# Designing a nanobody against protein BUD31 homolog

Target, protein BUD31 homolog: MPKVKRSRKPPPEGWELIEPTLDELDQKMREAETESHEGKRKVEALWPIFRIHHQKSRYIFDLFYKRKAISRTLYDYCIKEVMRIRT

Starting nanobody (both chains are numbered sequentially): QVQLQESGGGLVQAGGSLRLSCAASGRISDFDLLGWYRQAPGKERELVATINRRGYTLYADSVRGRFTIARDNAKNTVYLQMNSLNPEDTAVYYCNALRINPRGFEEPDYWGQGTQVTVSS

Here is the predicted structure of the unmutated complex.
């Protein structure tokens, strides 16, 4: 997977607060994609990637709903622009 | 297990200043977000300020320009400098730390026990 691509619009306030963590998770995903899958079933090769996608969603969700540390505007941006890569 | 302990609260007159400290029993450089929350009687707990491991900060609108969050990784301490206090700032202030586990399992919430700040008119 390529590095998360940013929208051409400037990100909402608070993006710089969370971007380092999201970038680290994206880096872990890229590492999992480039790992050798020789000898692995397709499901086993994809589990780390699915796990990391889930972790990104959970991080964003918990920040907004549980910790209330990010705005609705930033949350919506993350759902729309950051998570679109997996679709 | 990390423990957080707040200090520096107290009674202050409106217009005054206080500095809160949050001492951690472990390395604060390991956390993705560090922050201060507050809860006034009868209200929900609200974010006051937060700082990430790169030093970027975010503040609630009600405190922007008056409060400053800082951290000292060498001392494992997070600070909240509160200036130009008004009676609406009266609350219990809590320190919070968040670390994301890449393995997908829940991390316990790391919260201090709170320190009371009372601003008299």
């Amino acid at each position: 997977m390529p590095k998360v691509k940013r929208s051409r619009k400037p990100p909402p306030e608070g993006w710089e607060l969370i971007e380092p963590t999201l970038d680290e998770l994206d880096q872990k995903m890229r590492e999992a994609e480039t790992e050798s899958h020789e000898g692995k079933r397709k499901v086993e090769a994809l589990w780390p990637i699915f796990r990391i996608h889930h972790q990104k969603s959970r991080y964003i969700f918990d920040l907004f709903y549980k910790r209330k540390a990010i705005s609705r505007t930033l949350y919506d941006y993350c759902i729309k622009e950051v998570m679109r890569i997996r679709t | 297990q990390v423990q957080l302990q707040e200090s520096g609260g107290g009674l202050v007159q409106a217009g005054g200043s206080l500095r809160l400290s949050c001492a951690a029993s472990g390395r604060i450089s390991d956390f993705d977000l560090l922050g201060w929350y507050r809860q006034a009687p009868g209200k929900e707990r609200e974010l006051v300020a937060t700082i990430n491991r790169r030093g970027y900060t975010l503040y609630a609108d009600s405190v922007r320009g008056r409060f400053t969050i800082a951290r000292d990784n060498a001392k494992n301490t997070v600070y909240l400098q509160m200036n130009s206090l008004n009676p609406e700032d009266t609350a219990v202030y809590y320190c919070n730390a968040l670390r994301i586990n890449p393995r997908g399992f829940e991390e316990p919430d790391y919260w201090g026990q709170g320190t009371q700040v009372t601003v008299s008119s």

All structures and binding effects here are computational predictions, not experimental measurements.

## 1. G104N

What happens when G104, in the nanobody's CDR3 loop, becomes asparagine?

Predicted binding is greatly reduced, and the starting design remains the baseline. G104 only grazes target Q55, yet with N104 the complex cannot be modelled with confidence. Glycine takes up little room and allows backbone angles that most residues resist, so the loop may need its size or flexibility here.

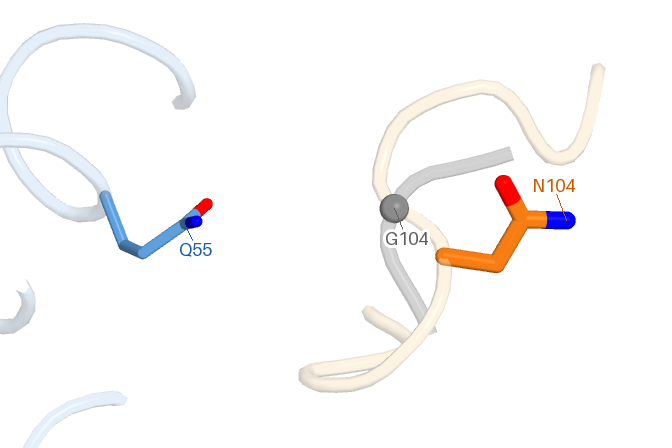
G104N near target Q55, with the old side chain in gray, the new one in orange and target residues in blue. Dashes in these pictures mark polar contacts in a single prediction; only those that persist from model to model count as bonds in the text.

## 2. L33Y

How does the nanobody fare with L33Y in CDR1?

The result is a large predicted loss, so the baseline stands. L33 rests against target L17, a hydrophobic pairing of two leucines. The tyrosine variant has no reliable binding arrangement, which suggests that a bulky, rigid ring does not fit where the leucine does.

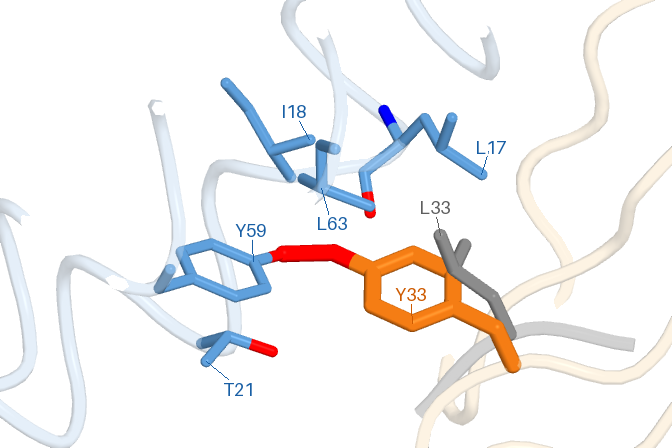
L33Y with target L17, I18, T21, Y59 and L63.

## 3. D32N

What is the effect of removing a negative charge from CDR1 with D32N?

Predicted binding is improved, and this variant becomes the baseline. D32 lies against target T21 and hydrogen-bonds to it, but also sits close to the negatively charged target E24. Asparagine has nearly the same shape without the charge. N32 keeps the hydrogen bond, though not the close packing, so the gain probably comes from relieving repulsion.

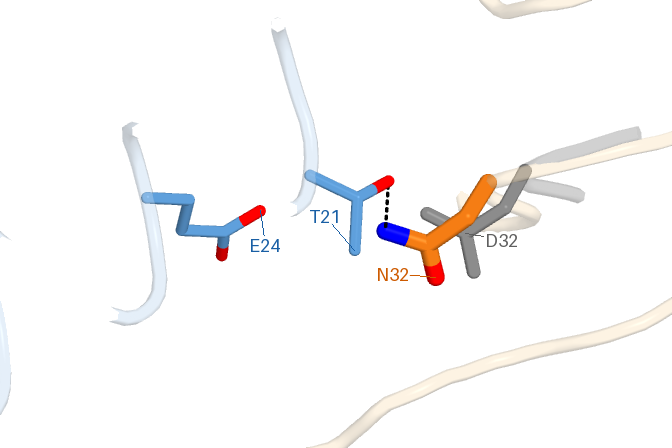
D32N with target T21 and E24.

## 4. L33G and I51L

What follows from combining L33G in CDR1 with I51L in CDR2?

Together they reduce predicted binding, and neither is kept. L33 leans on target L17 and I51 just brushes it, whereas neither replacement holds a lasting contact with the target. Binder L58 also loses touch with target E13. A new hydrogen bond from binder N32 to target E24 and a salt bridge from binder E107 to target R58 do not compensate. Removing the leucine side chain at 33 is a plausible cause, although I51L may contribute.

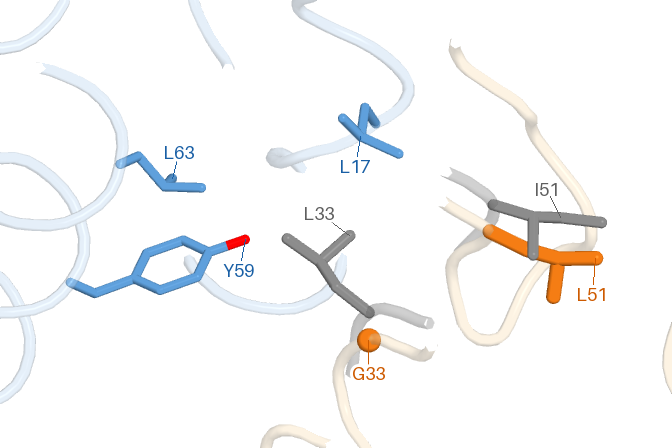
L33G and I51L with target L17, Y59 and L63.

## 5. L33F and Y56A

How does the design respond to L33F in CDR1 together with Y56A in CDR2?

Predicted binding falls sharply, leaving the baseline as it is. In the baseline, L33 meets target L17, and Y56 lies across target E16 and L17. The variant yields no trustworthy model of the complex. Its resemblance to L33Y suggests that an aromatic ring crowds position 33, but the effect of Y56A cannot be separated out.

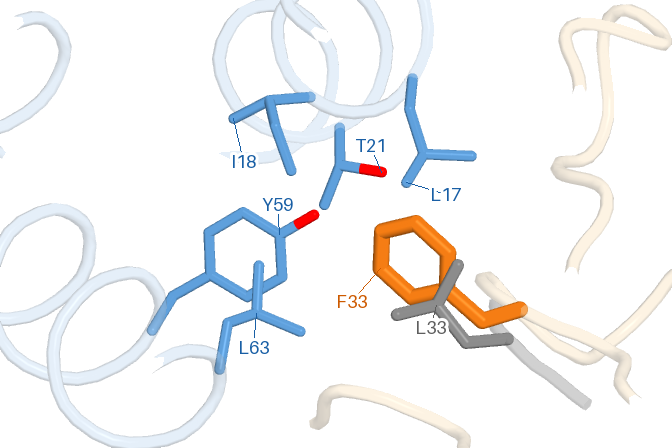
L33F with target L17, I18, T21, Y59 and L63.

## 6. L58V

What does shortening a CDR2 side chain with L58V do?

It brings a predicted gain and is carried into the baseline. L58 touches target E13, G14 and L17, while V58 retains only the hydrophobic contact with L17. In CDR3, binder I100 moves away from target T21 and L25 and toward Q55. These contacts do not clearly explain the gain, but they show that a side chain can touch less of the target and still be favored.

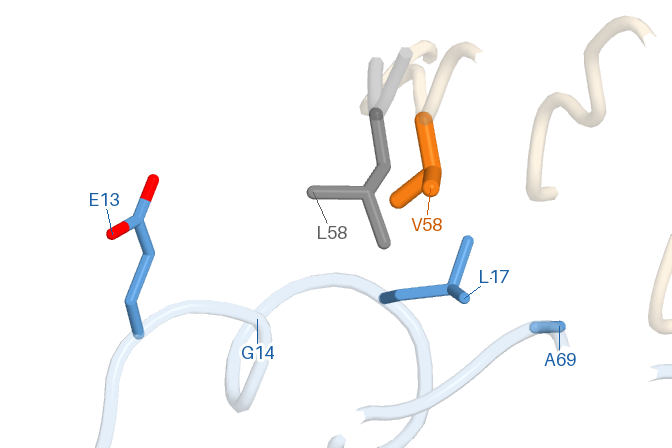
L58V with target E13, G14, L17 and A69.

## 7. Y56K and E106Y

What is the outcome of pairing Y56K in CDR2 with E106Y in CDR3?

Predicted binding is reduced, and both changes are dropped. Y56 covers target G14, E16 and L17, whereas K56 reaches only E16. E106 forms a salt bridge with target R58. Y106 gives that up, lying against target R58 and Y59 and hydrogen-bonding to the backbone of Y59. Neighboring CDR3 contacts also rearrange, with binder I100 and N101 losing their hold on target Q55. The lost charge pair may matter, but either change could be responsible.

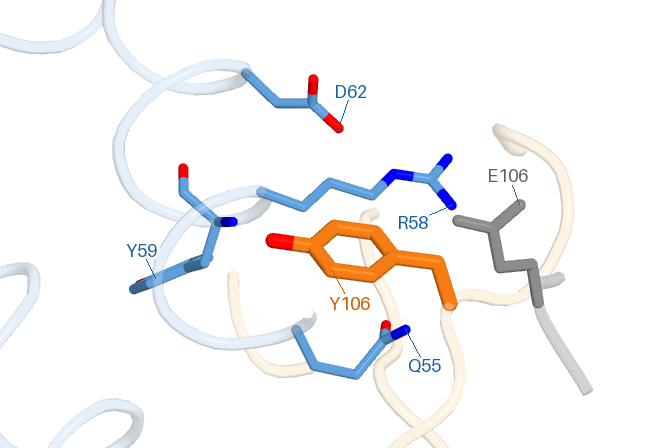
E106Y with target Q55, R58, Y59 and D62, the old binder laid onto the new pose.

## 8. R53S and P108L

What happens with R53S in CDR2 alongside P108L in CDR3?

The pair improves predicted binding, and both changes join the baseline. R53 forms a salt bridge with target E24, while the small S53 merely skims target P20. Neither proline nor leucine at 108 makes a consistent target contact.

Elsewhere, binder F105 settles against target P48 and I52, and binder P102 against target E24. Binder I100 leaves target Q55, and P102 loses a backbone hydrogen bond to target R51. Replacing a rigid proline may let CDR3 seat its hydrophobic residues better, though neither change is tested alone.

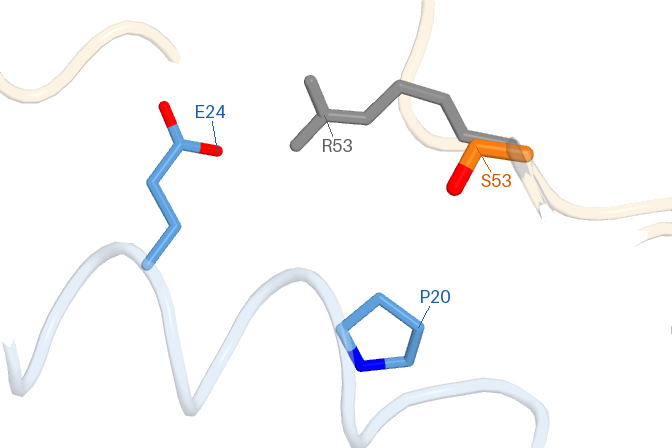
R53S with target P20 and E24.

## 9. E107Q

How does neutralizing a CDR3 glutamate with E107Q affect the design?

Predicted binding is essentially unchanged, so the baseline keeps E107. Its salt bridge with target R58 gives way to a hydrogen bond from Q107 to target D62. Binder P102 loses its packing against target E24, L25 and K28, while binder N32 gains a hydrogen bond to E24 and the CDR3 backbone forms others with K28. The gains and losses appear to balance.

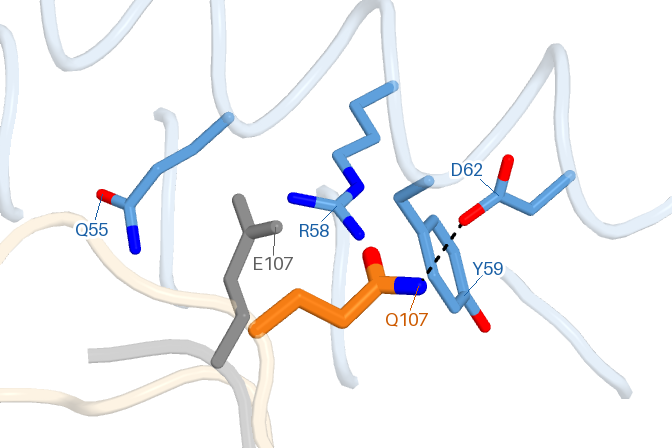
E107Q with target Q55, R58, Y59 and D62.

## 10. D109I

What comes of making a CDR3 aspartate hydrophobic with D109I?

This change gives a predicted loss and is not retained. D109 forms a salt bridge with target R67. Isoleucine can lie against that arginine but cannot pair with its charge. The hydrogen bond from binder framework residue Y37 to R67 also disappears, and binder P102 leaves target E24 and L25. Despite new hydrogen bonds to target E24 and K28, the result suggests that R67 is better served by an acidic partner.

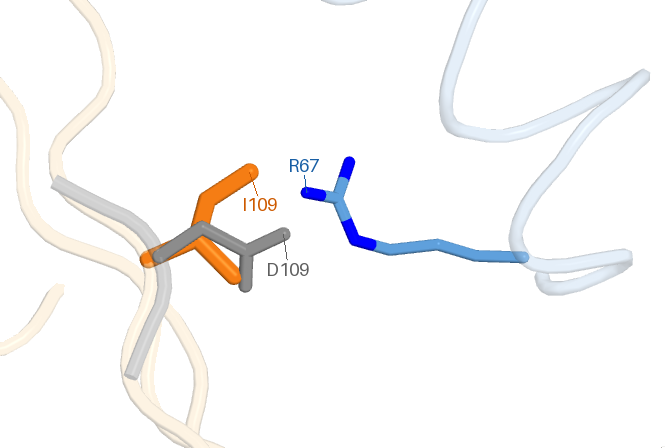
D109I with target R67.

## 11. F105Y

What does adding a hydroxyl group through F105Y do in CDR3?

It makes no appreciable difference to predicted binding, and F105 stays. Both rings nestle against target P48, R51, I52 and Q55. The hydroxyl finds no new partner, so the ring they share probably does the work.

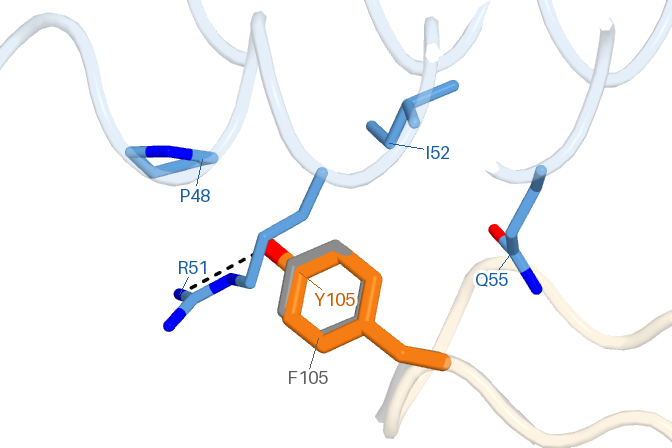
F105Y with target P48, R51, I52 and Q55.

## 12. N32Y and V58L

How does the nanobody fare with N32Y in CDR1 plus V58L in CDR2?

A large predicted loss follows, and the baseline holds. Y32 gives up the hydrogen bond that N32 makes to target T21, instead pressing on T21 and E24 and hydrogen-bonding to target K28. Leucine at 58 touches target L17, as valine does. The framework gains salt bridges to target K68 and E13, but binder Y37 loses its hydrogen bond to target R67, and binder P102 leaves target E24.

V58L reverses an earlier gain, so it may account for part of the loss. The bulky Y32 may add to it by displacing P102.

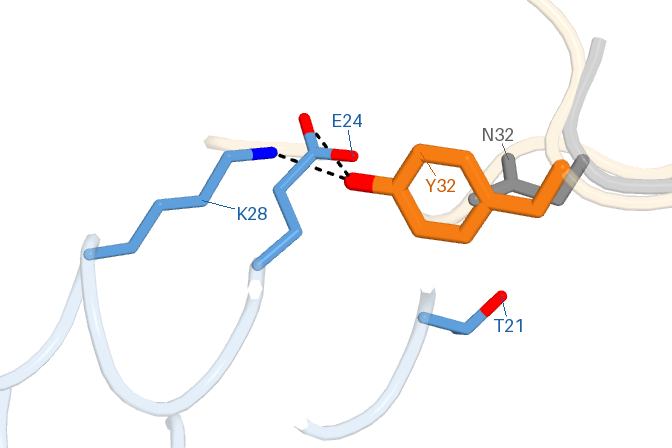
N32Y with target T21, E24 and K28.

## 13. Y56S

What is the effect of replacing a CDR2 ring with a small polar group through Y56S?

Predicted binding stays about level, and the baseline keeps Y56. The tyrosine spans target G14, E16 and L17, while serine touches only E16. Binder E106 also loses a backbone hydrogen bond to target Q55. The ring's broad contact therefore seems to contribute little, which points toward L33F and E106Y as the likelier causes of the losses in variants 5 and 7.

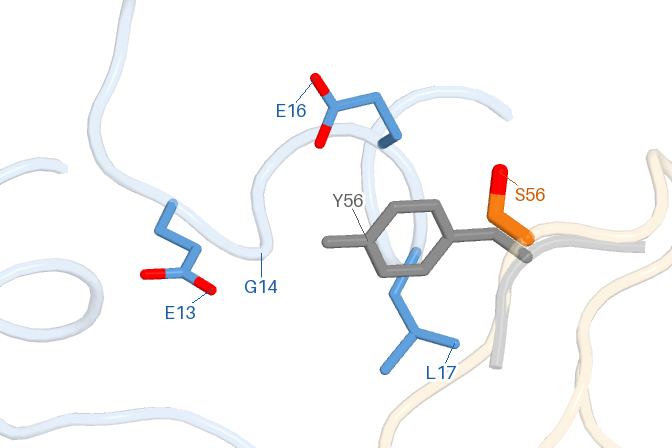
Y56S with target E13, G14, E16 and L17.

## 14. Y56H and V58F

What happens when CDR2 carries both Y56H and V58F?

There is no clear predicted gain or loss, and neither change is adopted. Like serine, H56 keeps the contact with target E16 but not those with G14 and L17. F58 meets target A69 in place of L17, and binder Y37 loses its packing against target R67. Position 58 can apparently hold a large side chain, at least beside H56, perhaps because the ring finds another surface to rest on.

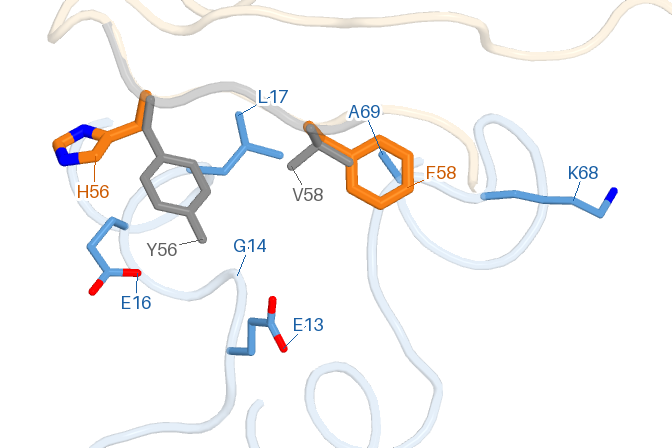
Y56H and V58F with target E13, G14, E16, L17, K68 and A69.

## 15. I100K

How does the design respond to a positive charge in CDR3 from I100K?

Predicted binding is strongly reduced, so I100 remains. The isoleucine fits against target T21, L25 and Y59, a largely nonpolar patch. K100 instead forms a salt bridge with target E24, and the nanobody sits differently on the target. Binder N32 now meets target Y59 and binder L98 meets target L63, while binder P102 leaves target E24. The new charge pair seems a poor substitute for a hydrophobic anchor.

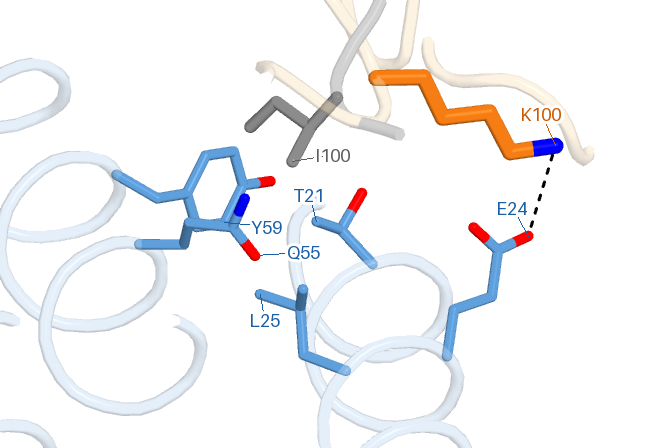
I100K with target T21, E24, L25, Q55 and Y59.

## 16. S53T

What does the extra methyl group of S53T do in CDR2?

It leaves predicted binding much the same, and S53 is retained. Serine and threonine both make only glancing contact with target P20, so the methyl probably has little to engage.

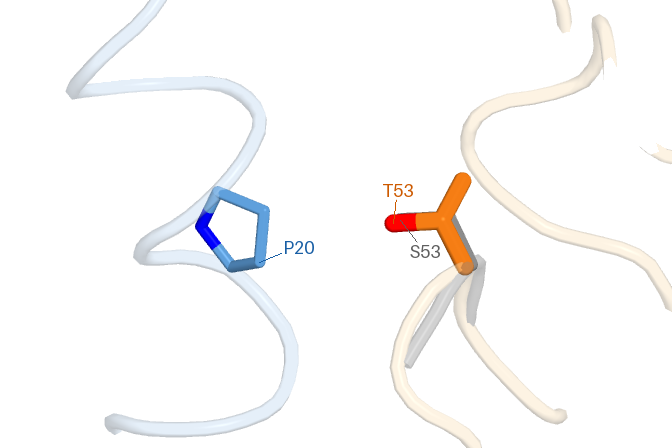
S53T with target P20.

## The resulting design

The best design is variant 8, which carries D32N, R53S, L58V and P108L. Its predicted binding is greatly improved over the start, and its interface is modelled with confidence.

Final nanobody: QVQLQESGGGLVQAGGSLRLSCAASGRISDFNLLGWYRQAPGKERELVATINSRGYTVYADSVRGRFTIARDNAKNTVYLQMNSLNPEDTAVYYCNALRINPRGFEELDYWGQGTQVTVSS

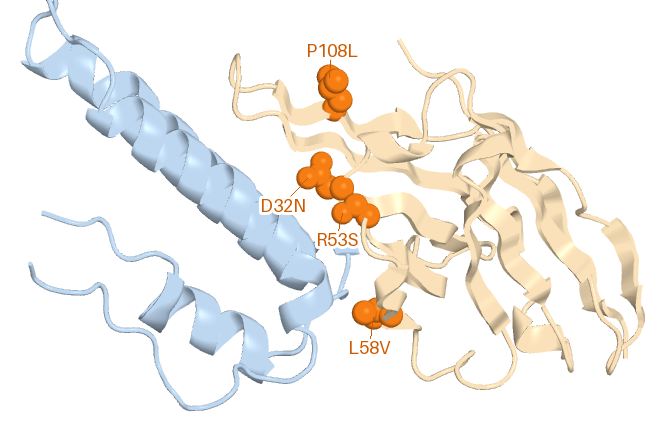
The whole final complex, with the target in pale blue, the binder in pale orange and the side chains that differ from the start as orange spheres.

## What this target wants from a binder

The predictions favor medium-sized hydrophobic side chains on the target's helical surface: binder L33 against target L17, and binder I100 against target T21, L25 and Y59. Binder T50, N52 and V58 also surround L17, with N52 hydrogen-bonding to the target backbone. At binder position 105, either phenylalanine or tyrosine suits the patch around target P48 and I52.

Polar contacts matter selectively. Target R67 is modelled with a salt bridge from binder D109 and hydrogen bonds from binder Y37 and N96, and the predictions favor keeping that aspartate. Near target T21 and E24, they prefer neutral asparagine to aspartate at binder position 32. The salt bridges from binder positions 53 and 107 appear dispensable, and position 56 tolerates serine. S53 and L108 are favored as a pair.

The predictions argue against aromatic rings at binder position 33, lysine at 100, isoleucine at 109 and asparagine in place of G104. Glycine at 33 and tyrosine at 32 or 106 are also suspect, though each is seen only alongside another change.